# Fitting a minibinder to the helix and sheet of a HicB antitoxin

A lone tryptophan marks this site on a HicB family antitoxin, from a type II toxin-antitoxin system of Verrucomicrobiota. It sits on a helix rich in acidic residues, beside a sheet that presents mostly hydrophobic side chains.

Target: MDNLLKYRRMALKMAEIVDLGDYEGYAAKIPGFAGLMAVGASKREAVSELASALDDWMSLALKRGLGLPALNAPKTSRSRVLVSA

Starting minibinder, 94 residues: MSEAAAEKLEEILAALSKLLAFLFPGEEASEFYRFFLEKLLERGNEKNARRFLRHLLKEAMRENGEEKAKRAKKIYKKVLKAVKKFMKVVAKAQ

A model of the two together, with the target as the first chain:
């Protein structure tokens, strides 16, 4: 079952950290994961909490039959010379 | 969890659900946000529960007009007050 572990690792690499300002700590999110958010007093804490939150998010999504998001951070306007490899 | 703490938790979750339905109509994100706040409260992590709520409010204010943002802020304050009461009940039970 390495595919789910690879998915998890790749998703966490896409994490984005938001500074809450006013000494209110940090939030962490992953693009494409609606409703996935973790927070912490430091960037390290927010990311650590995000990893645990992602596990819970994935479990809940699968329980609801939602499928897992694609992990491509999309470039919404990308010229691709087609896969003309 | 005591019966008093459980009642306060349900009060928070009801108010949060109202806030999220107002901010994110028709989005499944609401269920996930509610789930994560509930876990923070169950662990007694008031500081992170407040950070979570503040972030949700900031996103709502950024994406909505003045009238909707004003109404969202009122509901947010009610949720925050309920979180404070919940944490006091939990602290007394311990």
């Amino acid at each position: 079952m390495d595919n789910l572990l690879k998915y998890r690792r790749m998703a966490l690499k896409m994490a984005e950290i938001v500074d809450l300002g006013d000494y209110e700590g940090y939030a962490a999110k992953i693009p494409g994961f609606a409703g996935l958010m973790a927070v912490g007093a430091s960037k390290r804490e927010a990311v650590s909490e995000l990893a645990s939150a992602l596990d819970d998010w994935m479990s809940l999504a699968l329980k609801r039959g939602l499928g897992l998001p694609a992990l491509n951070a999309p470039k919404t306007s990308r010229s691709r010379v087609l896969v003309s490899a | 969890m005591s019966e008093a703490a459980a009642e306060k938790l349900e009060e928070i979750l009801a108010a949060l659900s109202k806030l999220l339905a107002f901010l994110f109509p028709g989005e499944e994100a609401s269920e996930f946000y509610r789930f994560f706040l509930e876990k923070l409260l169950e662990r007694g992590n008031e500081k992170n529960a407040r950070r979570f709520l503040r972030h949700l409010l900031k996103e709502a204010m950024r994406e909505n007009g003045e009238e909707k943002a004003k109404r969202a802020k009122k509901i947010y304050k009610k949720v925050l007050k309920a979180v404070k009461k919940f944490m006091k009940v939990v602290a007394k039970a311990q």

All structures and changes in binding here are predicted, not measured.

The binder's second helix lays Phe32 and Phe36 against that tryptophan, target Trp57. Its third helix covers the sheet, where binder Arg51, Phe52 and His55 meet a patch formed by target Leu20, Met37 and Val39. Mutations are always in the binder, and each mutant is built on and compared with the template, the best design so far.

## Charged edges and the aromatic core

R43K with E59N produces about the same predicted binding as the template. Binder Arg43 pairs with target Glu49, and binder Glu59 with target Lys29. Neither replacement keeps its salt bridge, so these pairs seem dispensable, perhaps because water competes for the charges. The template stays as it is.

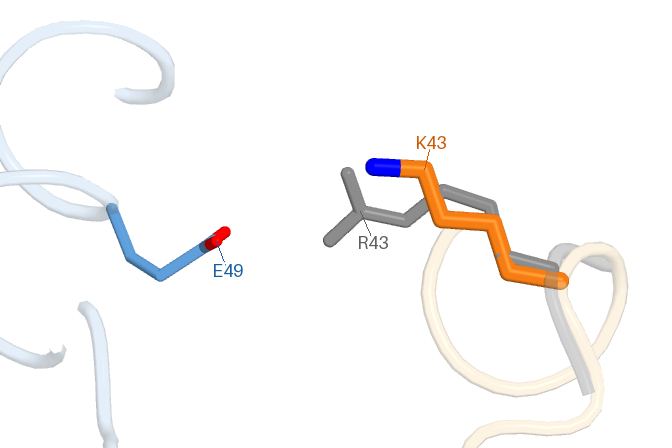
R43K near target Glu49, with the old side chain gray, the new one orange and the target residue blue. Each close-up shows one of several predicted models, with close polar atoms joined by dashes; the text goes by what most predictions agree on, which may be fewer bonds.

Grafting Y33M and F52M onto the template greatly loosens its predicted grip. Both original rings rest on target Met37, with binder Tyr33 also reaching target Gly35 and binder Phe52 reaching target Val39. The mutant cannot be placed reliably. Flexible methionines may be poor substitutes for flat rings here, though their effects cannot be separated.

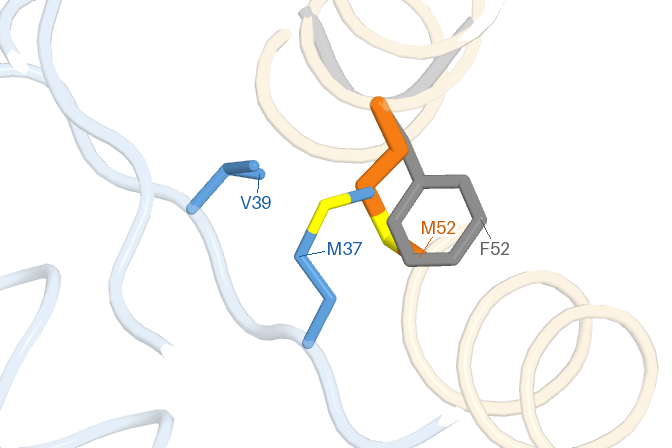
F52M laid onto the earlier design's pose, with target Met37 and Val39.

With E28P, F32M, Y33E and H55Y included, the binder is expected to fall far short of the template. The original residues touch target Leu66, Trp57, Gly35 and the sheet, respectively, so much of the interface changes at once. No dependable pose emerges to show which mutation matters.

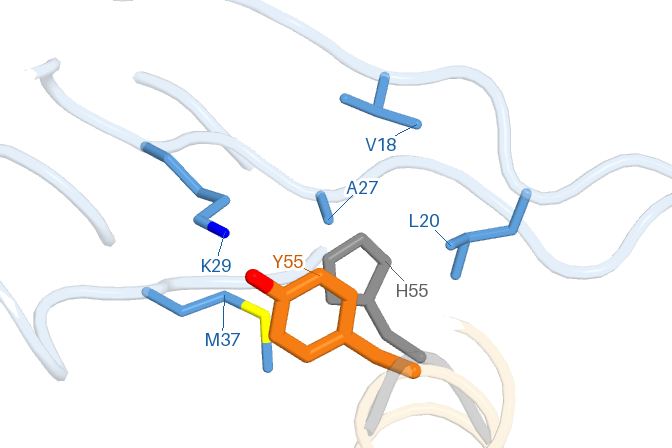
H55Y laid onto the earlier design's pose, with target Val18, Leu20, Ala27 and Met37.

The combination of E28K, F35Y, F52L and R54S is predicted to bind more loosely. Binder Tyr35 adds a hydrogen bond to target Asp56, and binder Leu52 still meets target Met37 and Val39. However, binder Lys28 leaves target Leu66, and binder Ser54 gives up the salt bridge to target Asp22. Those losses, or the smaller leucine, may outweigh the new bond.

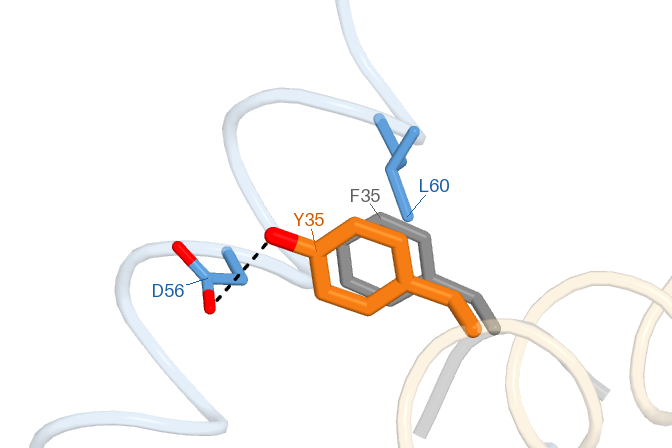
F35Y beside target Asp56 and Leu60.

For F32M with F36E, predicted affinity is about level. Binder Met32 still touches target Trp57, whereas binder Glu36 keeps only target Ala53 and lies near the like charge of target Asp56. Binder Lys39 gains a hydrogen bond to target Ser52, but other contacts lapse. The contacts do not readily explain this tolerance, and neither mutation is kept.

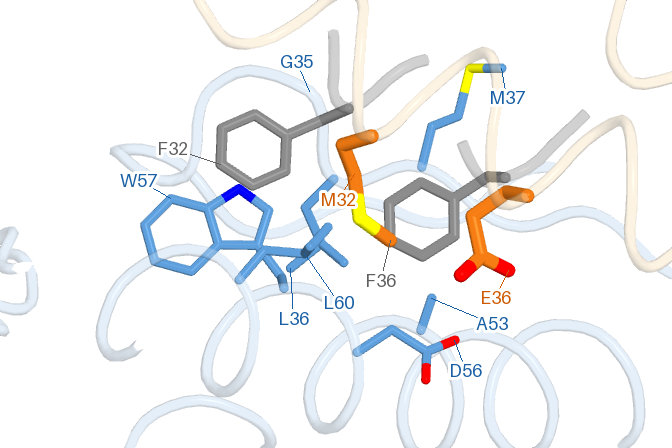
F32M and F36E with target Ala53, Asp56 and Trp57.

## Met37 and the target's sheet

Modelling suggests that with E28R and Y33H the binder loses affinity. Binder Arg28 preserves the contact with target Leu66, but binder His33 reaches only target Gly35, where tyrosine also covers target Met37. The smaller, more polar ring is the likelier cause.

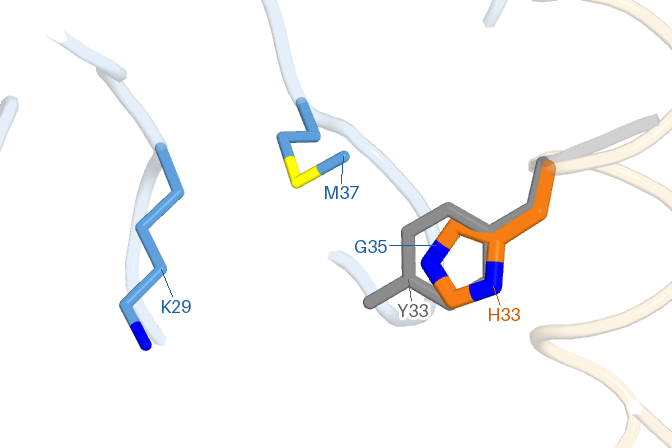
Y33H with target Lys29, Gly35 and Met37.

R51A alone produces looser predicted binding than the template. Binder Arg51 stretches across target Leu20, Glu24 and the run from Val39 to Ala41, and donates a hydrogen bond to the target's Glu24 backbone. Alanine only grazes this surface, and binder Leu56 also loses target Met37. Arginine evidently offers both a long stem for packing and a polar tip to secure it.

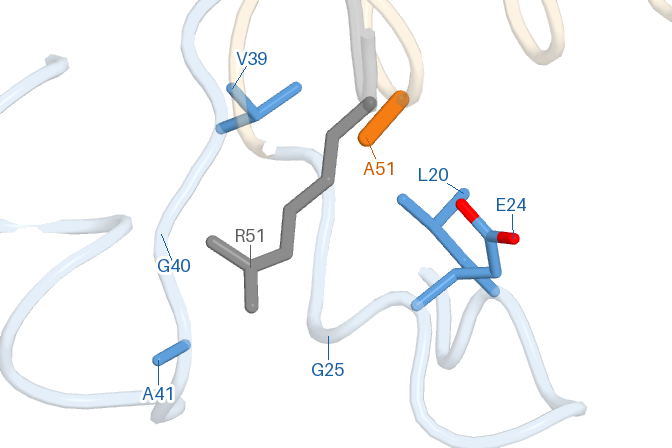
R51A with target Leu20, Glu24 and Val39 to Ala41.

Adding F32M, Y33Q, F35R and H55F weakens the template's modelled grip. Binder Met32 stays on target Trp57, binder Phe55 stays on the sheet, and binder Gln33 gains a hydrogen bond to the backbone of target Gly35. But binder Arg35 abandons target Asp56 and Leu60, while binder Phe36 moves from the tryptophan toward target Ala38 and Val39. Poorer coverage of the target helix is a plausible cause.

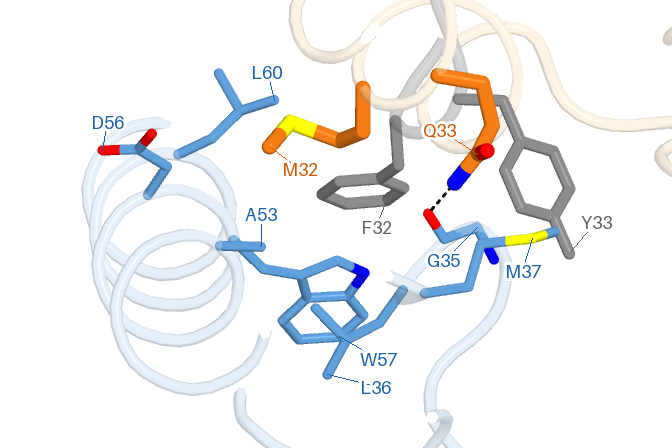
F32M and Y33Q with target Gly35, Met37, Trp57 and Leu60.

Carrying F32L, R51Q, H55F and L56F, the binder is expected to underperform the template badly. One mutation removes a ring from target Trp57, and the others alter residues that cover the sheet. There is no trustworthy pose to inspect, although losing binder Arg51 probably contributes, given the alanine result.

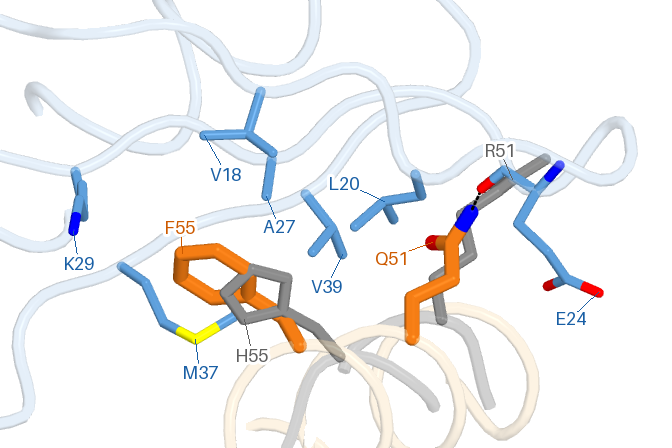
H55F and R51Q with target Leu20, Glu24, Met37 and Val39.

## The target's acidic helix and loop

E27N with F36R is predicted to bind more tightly than the template. Binder position 27, in a loop, makes no lasting contact before or after. Binder Phe36 lies on target Leu36, Ala53 and Trp57; arginine keeps the alanine contact, bridges target Glu49 and Asp56, and hydrogen-bonds to target Ser52 and the Glu49 backbone. The pose shifts, and binder Arg43 switches from target Glu49 to Asp56, which binder Lys39 releases. A positive group between these acids probably explains the gain, though it is not tested alone. Both mutations enter the template.

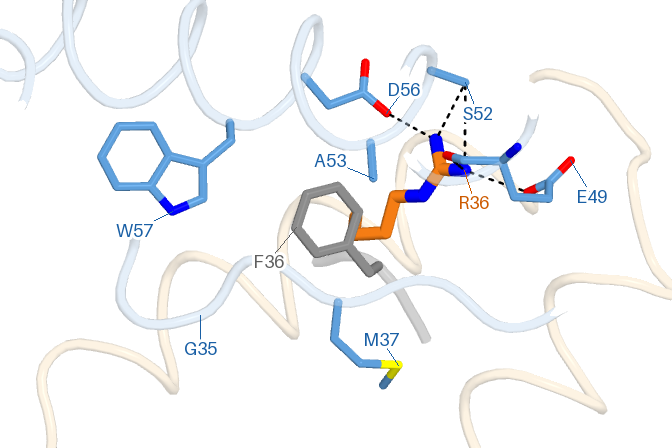
F36R with target Glu49, Ser52, Ala53, Asp56 and Trp57.

The mutant with F24A, R54K, H55Y and L80I shows a gain in predicted affinity. Binder positions 24 and 80 have no steady target partner in either form. Binder Lys54 loses the salt bridge that arginine now makes with target Glu24, while binder Tyr55 trades target Val39 for Val18 and retains target Leu20, Ala27 and Met37. The pose shifts again. The larger ring may suit the sheet, or internal repacking may help, and all four mutations are carried forward.

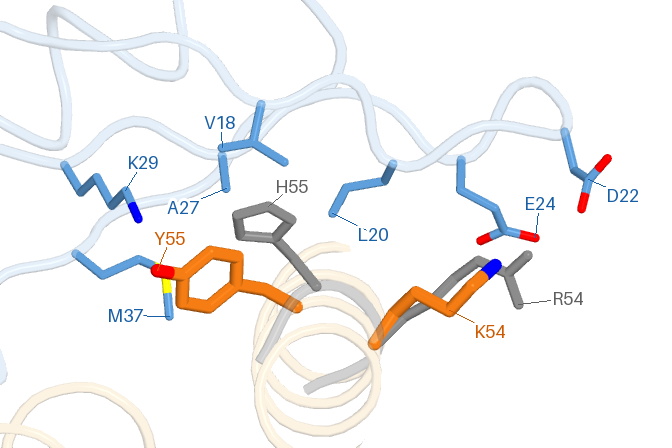
H55Y and R54K with target Val18, Leu20, Asp22, Glu24 and Met37, the old binder laid onto the new pose.

In the model, F35M with R51D costs the binder a great deal of affinity. Binder Met35 keeps the contact with target Asp56. Binder Asp51 loses target Gly40 and Ala41 along with the backbone hydrogen bond, and brings a negative charge toward target Glu24. A short acid that cannot donate that bond looks like the main problem.

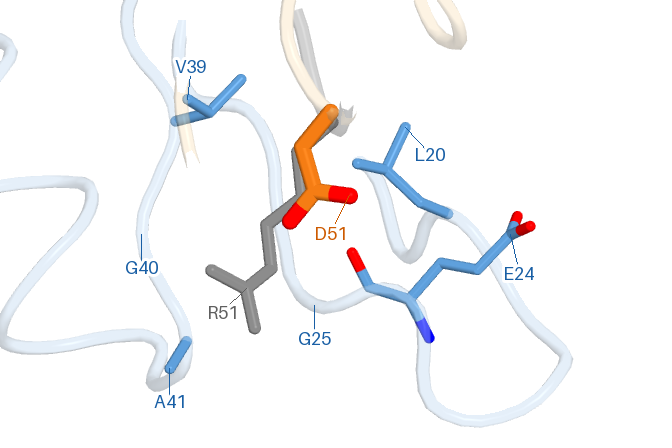
R51D with target Leu20, Glu24 and Val39 to Ala41.

F35W, N48E, K54L and L56R together produce far looser predicted binding. In the template, binder Phe35 touches target Asp56, and binder Asn48 rests on target Val39 and hydrogen-bonds to target Glu45; the other two positions make little contact. The mutant's placement is uncertain, so repulsion between binder Glu48 and target Glu45 remains a guess.

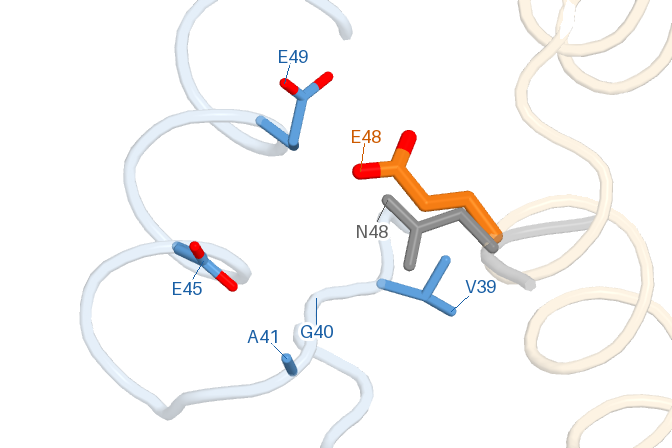
N48E with target Val39, Glu45 and Glu49.

## The binder's rings and the loop before its second helix

Grafting F32W onto the template loosens its predicted grip. Like phenylalanine, the indole meets target Trp57 and Leu60, but it exchanges target Gly35 for Asp56. Nearby, binder Phe35 loses target Asp56, binder Glu28 loses target Leu66, and binder Arg36 loses its bridge to target Glu49. The extra bulk seems to unsettle its neighbours.

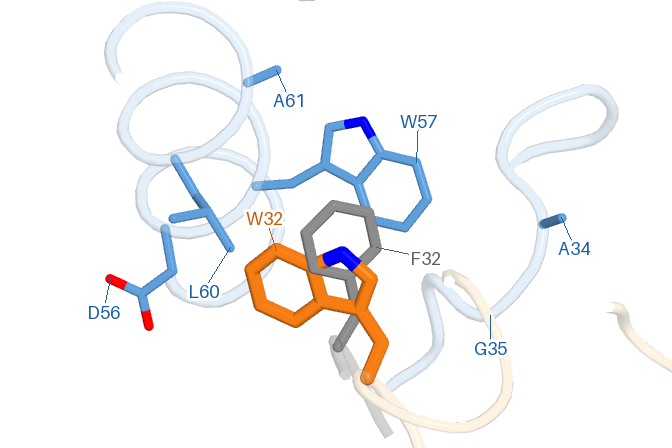
F32W with target Gly35, Asp56, Trp57 and Leu60.

With Y55F and E66K, the binder is expected to track the template closely. Binder Phe55 loses target Val18 but keeps target Leu20, Ala27 and Met37, and position 66, on the binder's fourth helix, makes no regular contact either way. The tyrosine hydroxyl therefore appears to matter little. The template is unchanged.

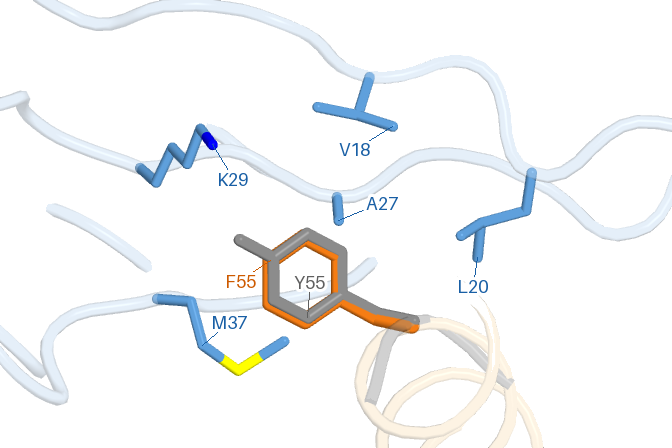
Y55F with target Val18, Leu20, Ala27 and Met37.

Y33G is computed to bind more loosely than the template. Removing the side chain removes its packing against target Gly35 and Met37, and glycine may also destabilize the binder's second helix. This single mutation supports what the combinations suggest about the value of binder Tyr33.

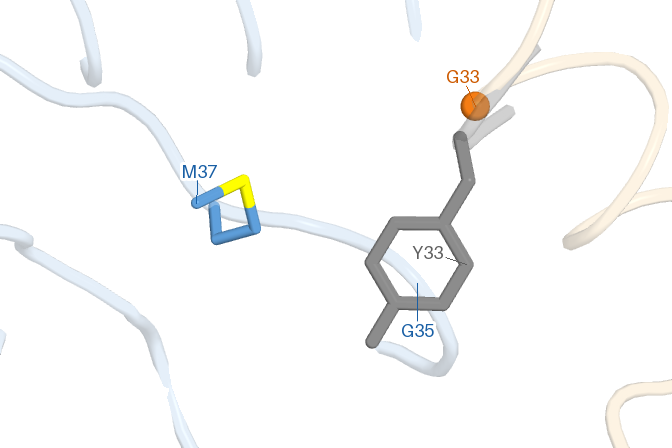
Y33G with target Gly35 and Met37.

For A29E with F32Y, the prediction is a loss of affinity. Binder Glu29 keeps target Ala34 and adds target Gly35. Binder Tyr32 retains phenylalanine's partners, adds others and hydrogen-bonds to the backbone of target Ala53. Yet binder Arg36 again loses its bridge to target Glu49, and binder Tyr55 slips off target Val18. As with tryptophan, enlarging position 32 may cost more elsewhere than it earns locally, although A29E could share the blame.

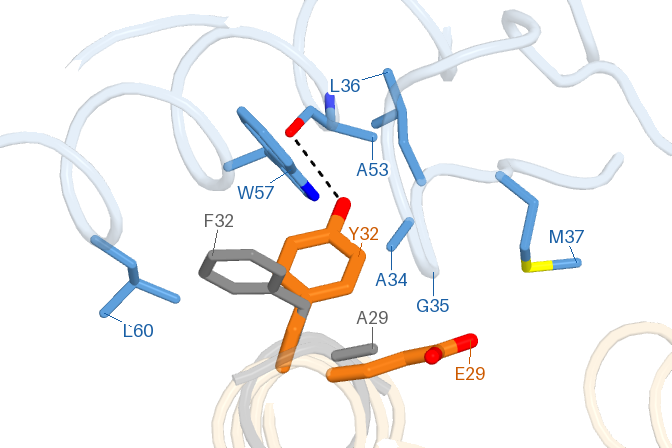
F32Y and A29E with target Ala34, Gly35, Ala53 and Trp57.

Modelling suggests that with P25N the binder gains affinity. The loop proline has no steady target contact, and asparagine only brushes target Ala34 and Gly35. The larger changes lie nearby: binder Tyr33 gains a hydrogen bond to the backbone of target Gly35, and binder Arg36 regains its bond to target Ser52 and settles against target Asp56. Meanwhile, binder Glu28 and Ala29 release target Leu66 and Ala34. Lifting proline's backbone constraint may let the second helix seat better, and the mutation is kept.

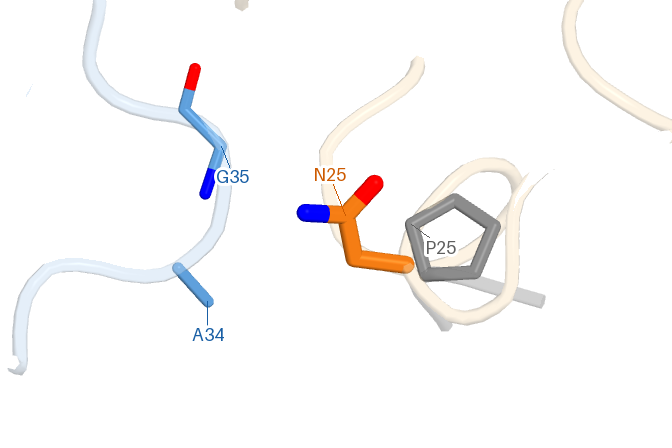
P25N near target Ala34 and Gly35.

## The whole interface

The best design carries F24A, P25N, E27N, F36R, R54K, H55Y and L80I. It is predicted to bind far better than the start, with a confidently modelled interface.

Final design: MSEAAAEKLEEILAALSKLLAFLANGNEASEFYRFRLEKLLERGNEKNARRFLKYLLKEAMRENGEEKAKRAKKIYKKVIKAVKKFMKVVAKAQ

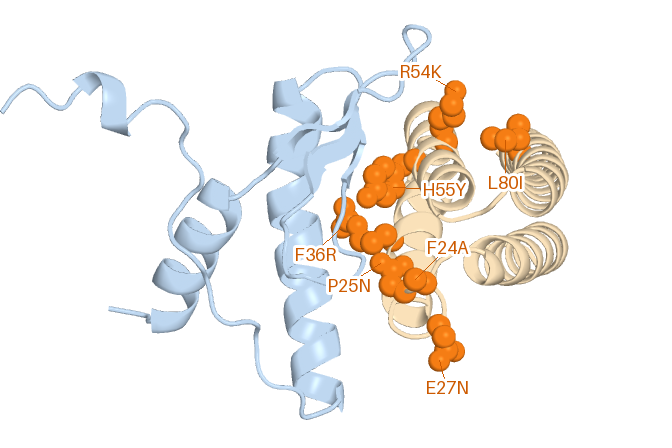
The final complex, with the target pale blue, the binder pale orange and side chains that differ from the start as orange spheres.

On the binder's second helix, the predictions favor phenylalanine at 32 against target Trp57 and Leu60, tyrosine at 33 over target Gly35 and Met37, and arginine at 36 between target Glu49 and Asp56. In the preceding loop, they prefer asparagine to proline at 25.

On the third helix, they favor arginine at 51, lying across the sheet to the backbone of target Glu24, and either tyrosine or phenylalanine at 55 over target Leu20, Ala27 and Met37. Binder Phe52 and Asn48 seem worth keeping, though both are changed only in combination, while the starting salt bridges from binder positions 43 and 59 appear optional. The changes to avoid are a larger ring at 32, a smaller side chain at 33, and a short or, above all, acidic residue at 51.